Side-chain substitutions in an antibody against Holliday junction resolvase

The target is a Holliday junction resolvase from Bacillota: MVEFTIHGELPNLNEIIAVSKKHWSSYSRMKKTYTHLVKLHARNLPKIEQADFEITWYCKDRRQDKDNVIAGQKFIFDGLVDAGVLINDGWSQIGDIKHTFEVDKKNPRVEVRIEEVS

The starting antibody Fv, with its heavy (H:) and light (L:) chains each numbered sequentially, is: VH: EVQLVESGGGLVQPGGSLRLSCAASGFTSRNESSHWVRQAPGKGLEWVAYIIRYSGASDYADSVKGRFTISADTSKNTAYLQMNSLRAEDTAVYYCSRQTLIPFSPEYKGYWGQGTLVTVSS VL: DIQMTQSPSSLSASVGDRVTITCRASQAIDDFLAWYQQKPGKAPKLLIYAADNLQSGVPSRFSGSGSGTDFTLTISSLQPEDFATYYCQSDYDLPTFGQGTKVEIK

In silico complex, binder last:
Amino acid sequence: MVEFTIHGELPNLNEIIAVSKKHWSSYSRMKKTYTHLVKLHARNLPKIEQADFEITWYCKDRRQDKDNVIAGQKFIFDGLVDAGVLINDGWSQIGDIKHTFEVDKKNPRVEVRIEEVS
Amino acid sequence: EVQLVESGGGLVQPGGSLRLSCAASGFTSRNESSHWVRQAPGKGLEWVAYIIRYSGASDYADSVKGRFTISADTSKNTAYLQMNSLRAEDTAVYYCSRQTLIPFSPEYKGYWGQGTLVTVSS
Amino acid sequence: DIQMTQSPSSLSASVGDRVTITCRASQAIDDFLAWYQQKPGKAPKLLIYAADNLQSGVPSRFSGSGSGTDFTLTISSLQPEDFATYYCQSDYDLPTFGQGTKVEIK
Repeated sequence: MVEFTIHGELPNLNEIIAVSKKHWSSYSRMKKTYTHLVKLHARNLPKIEQADFEITWYCKDRRQDKDNVIAGQKFIFDGLVDAGVLINDGWSQIGDIKHTFEVDKKNPRVEVRIEEVS
Repeated sequence: EVQLVESGGGLVQPGGSLRLSCAASGFTSRNESSHWVRQAPGKGLEWVAYIIRYSGASDYADSVKGRFTISADTSKNTAYLQMNSLRAEDTAVYYCSRQTLIPFSPEYKGYWGQGTLVTVSS
Repeated sequence: DIQMTQSPSSLSASVGDRVTITCRASQAIDDFLAWYQQKPGKAPKLLIYAADNLQSGVPSRFSGSGSGTDFTLTISSLQPEDFATYYCQSDYDLPTFGQGTKVEIK
């Protein structure tokens, strides 16, 4: 069982859409940025063939709908692939994904728990 | 204003150990990494290690992996580089750097200390 | 590891000259490239981040360009305080520096 924490917030769906409307390359830069952020947090994690995921979102407040918030998981999986933790983000590698939500105004973060399937 | 001060450098024999410190004052961000970068006399810059302060995620250049350990004490706003099994080629000025992980921020990659000299010699 | 190759290794130039330094990455690094200036006995100073963004407080005569594998730092009109060594740095993966370019007065 492996876990790591990304401090701060990942981009939500509304932010992704807004950035995409500004300039064709703006989303590409956002994606690379946050994928790299996740990669740096995951760089020395062991290689995993298949796993279930539990992602806990500690949001600043309740203003963003949960489906908006979980769009940020894209950067988590892209980062795990880029770090070599997962070979890819396909059905064979990613089992169940559980999302849990909390409020922590002073310390927003994303906690990722990875349970390898044996 | 962020200021970074390195300390702990000095003269040490091959095979010896030193611990460098990088104390920061001023601004602190949870989305921050601390880096060590070294420069041998008359040579270019070489990245050594990073640590993400609050997560503890870290990695090392191949030249120091297994001999150096980077750590952080968030309560003291300080990063450390424990250097073991020192070799003559580790002789360098060691700089610390603080970088926000959020690109396009005005604080991105802009904070460096003055450096501390490590000399590994018989 | 990504290797960064700078060109030239050194150059001589006069005040007022246009100076161009290039940096090539061993694989595509998108725009994850920074430029630093370093004077003797001093820490590196960030000039350019994300290939073409000028750091706050850096004179507008400095500019960066490029993406992918080929990057350029340009000083449009060299000033006396610009004689220094310049480094590119990739942070697409682990940070790696180019070998440096020394700009000397001539």

Every structure and every effect on binding described here comes from computation rather than experiment.

1. H:Y54S is predicted to weaken binding. In the starting design, which remains the reference, H:Tyr54 of CDR-H2 lies against target His7. Serine probably cannot replace this ring contact, although the variant yields no reliable model to confirm it.

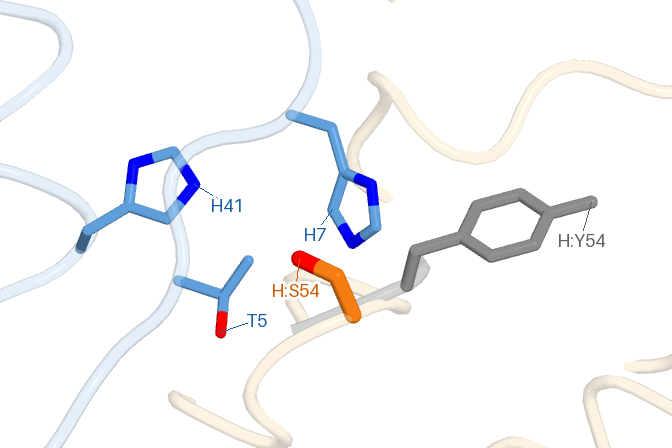
H:Y54S near target Thr5, His7 and His41, with the old side chain gray, the new one orange and target residues blue. Dashes in these pictures mark polar contacts in a single prediction; a bond that most other predictions lack is treated as absent in the text.

2. With H:F104L and L:F32W, predicted affinity decreases. In the reference, H:Phe104 of CDR-H3 meets target Arg29, and L:Phe32 of CDR-L1 meets target Lys32 and His36. The variant's binding geometry is uncertain, and neither substitution can be blamed separately.

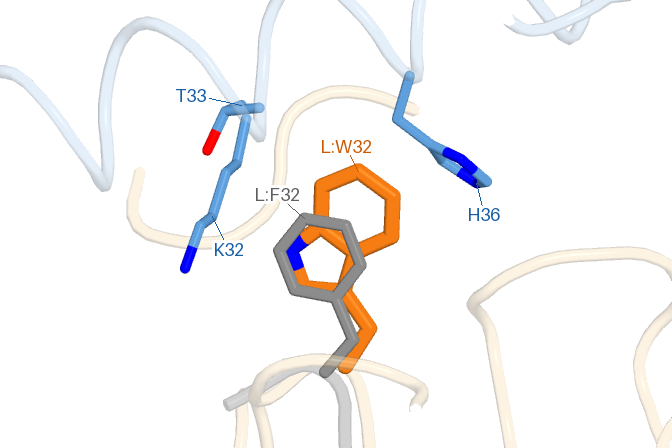
L:F32W with target Lys32, Thr33 and His36.

3. H:I102L is expected to enhance affinity. Isoleucine at this CDR-H3 position makes no consistent contact, whereas leucine rests on target Thr33 and Tyr34. Moving the branch point away from the backbone apparently fits the same hydrophobic volume to the target helix. This variant becomes the reference.

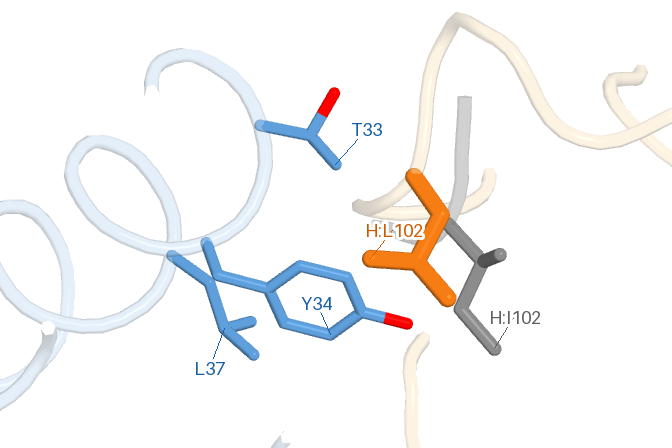
H:I102L with target Thr33, Tyr34 and Leu37.

4. Predicted affinity increases with H:P103S. The CDR-H3 proline only grazes target Thr33, while serine forms a hydrogen bond to target His36. Neighboring H:Leu102 now also reaches target Leu37, perhaps because the loop is less constrained, although L:Asp93 loses its salt bridge to target Lys39. The substitution is retained.

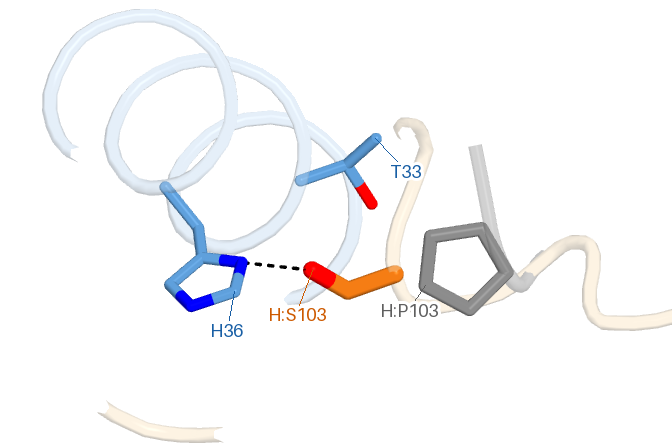
H:P103S with target Thr33 and His36.

5. Together, H:R30L and L:D31E are predicted to strengthen binding. In CDR-H1, leucine trades arginine's hydrogen bond and packing with target Asn107 for contact with target His7, and H:Tyr54 takes over both lost interactions. In CDR-L1, the longer glutamate preserves the salt bridge to target Lys32, while L:Asp30 loses its own. Both substitutions enter the reference, their separate contributions unresolved.

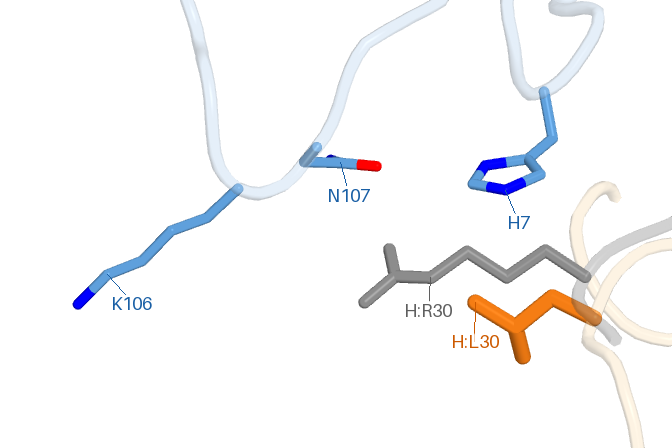
H:R30L with target His7, Lys106 and Asn107.

6. H:L101Y with H:S103T is expected to reduce affinity sharply. In the reference CDR-H3, H:Leu101 makes a nonpolar contact with target Leu37, and H:Ser103 now only brushes target His36. Tyrosine may be too bulky here, but the variant cannot be placed reliably and the threonine may also contribute. The pair is discarded.

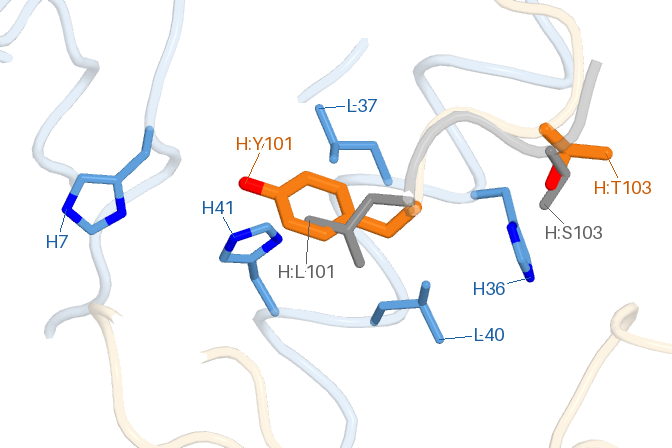
H:L101Y and H:S103T with target His7, His36, Leu37, Leu40 and His41.

7. When H:N31Q, H:S103V and H:F104L are combined, predicted affinity increases. Where H:Asn31 of CDR-H1 scarcely reaches target His7, the longer glutamine hydrogen-bonds to the target backbone at His7 and Glu9 and lies against Gly8 and Leu37. H:Val103 and H:Leu104 both form backbone hydrogen bonds to target Thr33, and the leucine keeps phenylalanine's contacts with target Arg29, Lys32 and Thr33, suggesting that a ring is unnecessary there. H:Leu30 gains target Gly8 and Pro108, while H:Tyr54 releases target Asn107. All three substitutions are carried forward, and the credit belongs to the set.

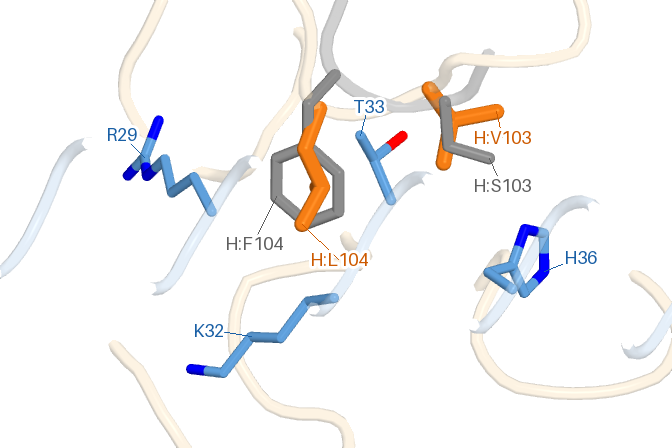
H:F104L and H:S103V with target Arg29, Lys32, Thr33 and His36.

8. H:L102W and H:L104S are predicted to weaken binding greatly. The two reference leucines cover the target helix at Arg29, Lys32, Thr33, Tyr34 and Leu37. Tryptophan could crowd this surface and serine could leave part of it bare, but no dependable model of the complex distinguishes these possibilities. Both leucines stay.

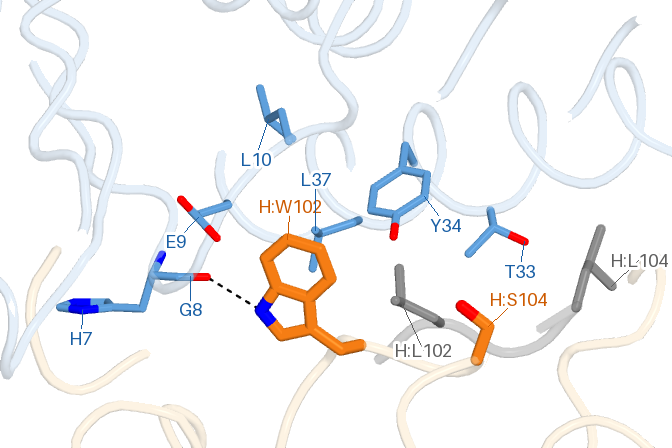
H:L102W and H:L104S with target residues including Glu9, Thr33, Tyr34 and Leu37.

9. Predicted affinity decreases with L:D30K and L:L94Y. In CDR-L1, aspartate's contact with target Lys32 gives way to a lysine salt bridge with target Asp82. In CDR-L3, tyrosine lies against target Arg43 as leucine does. Elsewhere, H:Tyr50 shifts from target Leu40 to Arg43, and H:Val103 loses its hydrogen bond to target Thr33. These changes, or the added positive charge near target Lys32, may outweigh the new bridge. The reference stands.

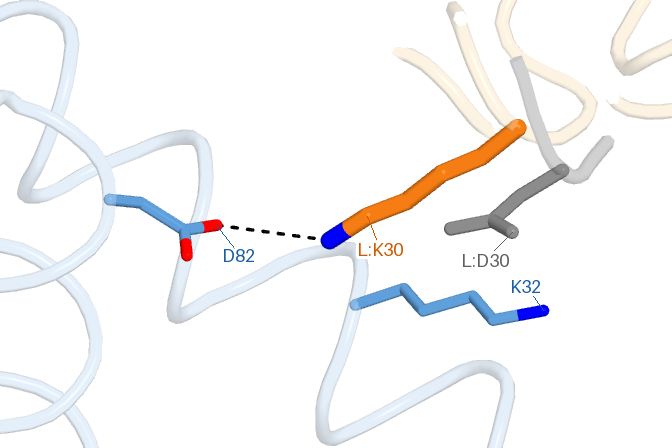
L:D30K with target Lys32 and Asp82.

10. Pairing H:L102F with L:D91E is expected to reduce affinity substantially. Phenylalanine touches the same target residues as leucine, and the CDR-L3 glutamate keeps the backbone hydrogen bond to target His36. However, H:Val103 and H:Leu104 both lose their backbone bonds to target Thr33. The larger ring may displace CDR-H3, though its effect is not isolated. Neither substitution is kept.

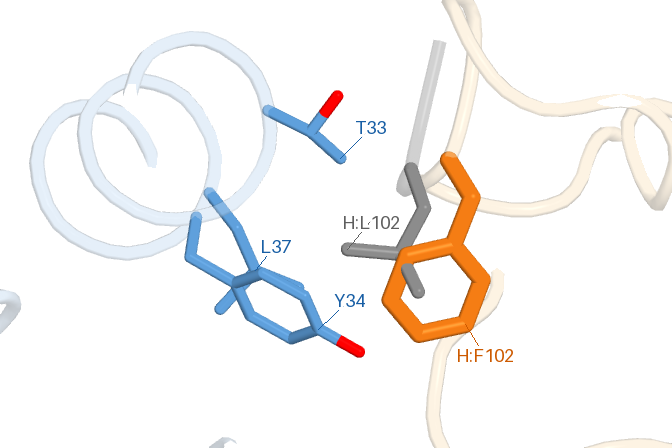
H:L102F with target Thr33, Tyr34 and Leu37.

11. L:D91Q leaves predicted affinity essentially unchanged. The backbone hydrogen bond from this position to target His36 fades to a marginal contact, while adjacent L:Tyr92 settles against that histidine. Gains and losses appear to balance, suggesting that the negative charge is dispensable. The reference is not replaced.

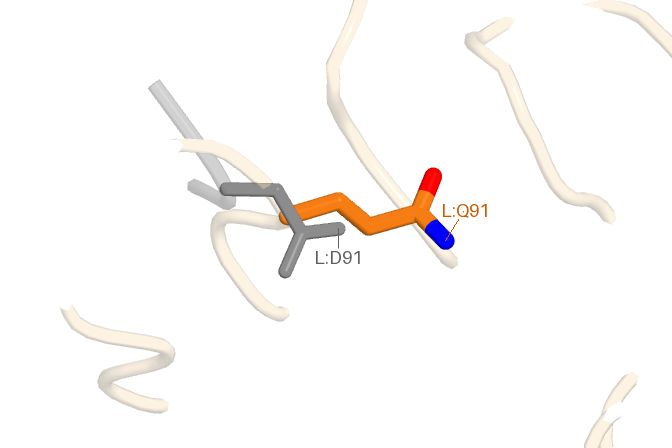
L:D91Q, with no target residue close enough to be drawn.

12. H:A57V together with L:D91Q is predicted to strengthen binding. In CDR-H2, valine keeps alanine's contact with target His41 and extends to Arg43, while L:Gln91 again only skims target His36. H:Tyr50 exchanges its contacts with target Leu40 for a hydrogen bond to Arg43, and the H:Tyr54 backbone bonds to target His7. Because L:D91Q alone is neutral, valine's added nonpolar surface is the likely source of the gain. Both substitutions join the reference.

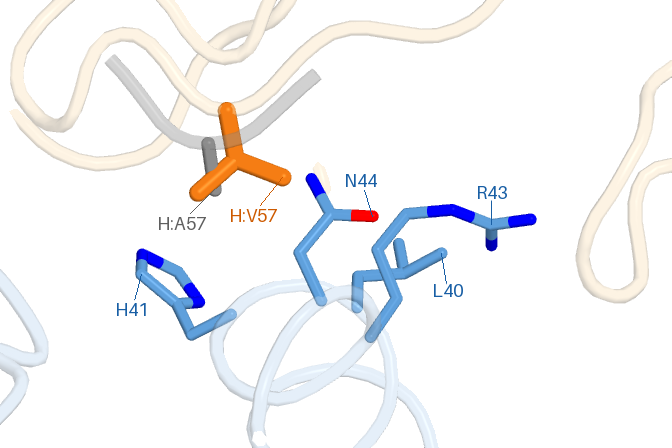
H:A57V with target Leu40, His41, Arg43 and Asn44.

13. With H:Q31I, predicted affinity decreases. Isoleucine touches target His7 but lacks the amide with which glutamine can bond to the target backbone at His7 and Glu9. H:Leu30 also loses target His7 and Gly8, so the glutamine, which is retained, probably anchors this part of CDR-H1.

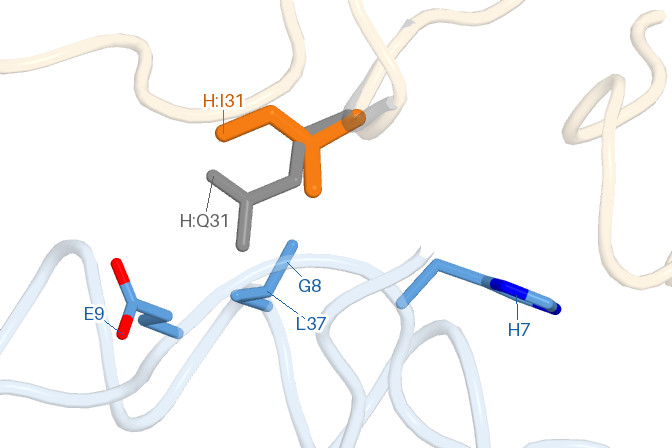
H:Q31I with target His7, Gly8, Glu9 and Leu37.

14. H:I52R and L:D52H are expected to reduce affinity. H:Ile52 of CDR-H2 sits against target Leu40 and His41, whereas arginine makes only glancing contact with Leu40. L:Asp52 of CDR-L2 forms a salt bridge with target Arg29, whereas histidine finds no lasting partner. Either the lost packing or the lost charge pair could account for the result, and the reference is unchanged.

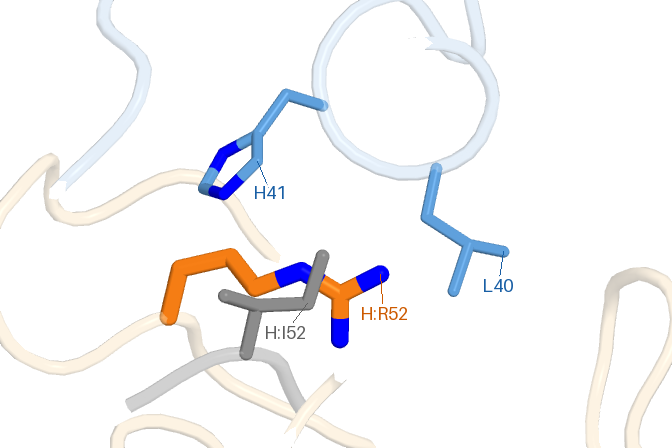
H:I52R with target Leu40 and His41.

The best design is variant 12, with a predicted affinity far above that of the start. It carries H:R30L, H:N31Q, H:A57V, H:I102L, H:P103V, H:F104L, L:D31E and L:D91Q: VH: EVQLVESGGGLVQPGGSLRLSCAASGFTSLQESSHWVRQAPGKGLEWVAYIIRYSGVSDYADSVKGRFTISADTSKNTAYLQMNSLRAEDTAVYYCSRQTLLVLSPEYKGYWGQGTLVTVSS VL: DIQMTQSPSSLSASVGDRVTITCRASQAIDEFLAWYQQKPGKAPKLLIYAADNLQSGVPSRFSGSGSGTDFTLTISSLQPEDFATYYCQSQYDLPTFGQGTKVEIK

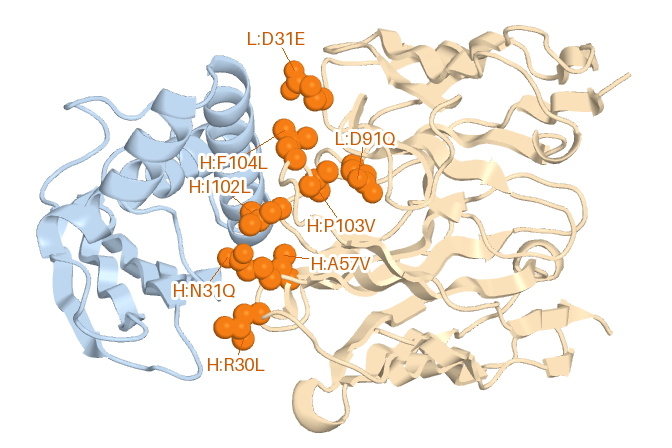
The final complex, with the target pale blue, the binder pale orange and side chains that differ from the start as orange spheres.

Against this target, the predictions favor medium-sized aliphatic side chains along the helical surface from Arg29 to Arg43. H:Leu101, H:Leu102 and H:Leu104 cover one end, supported by CDR-H3 backbone hydrogen bonds to target Thr33, while H:Ile52 and H:Val57 cover the other. Around target His7 to Glu9, they favor a hydrogen-bonding amide at H:Gln31, flanked by packing from H:Leu30 and H:Tyr54. The rings of L:Phe32 and L:Tyr92 meet target His36, and carboxylates pair with the target's basic residues: L:Asp52 with Arg29, L:Glu31 with Lys32, L:Asp93 with Lys39 and Arg43, and H:Asp59 with Arg43.

The predictions disfavor serine in place of H:Tyr54 and isoleucine in place of H:Gln31. On the less direct evidence of paired substitutions, they also argue against removing carboxylates near target Arg29 and Lys32, replacing H:Ile52 with a charged residue or H:Leu104 with a small polar one, and putting aromatic rings in place of H:Leu101 or H:Leu102.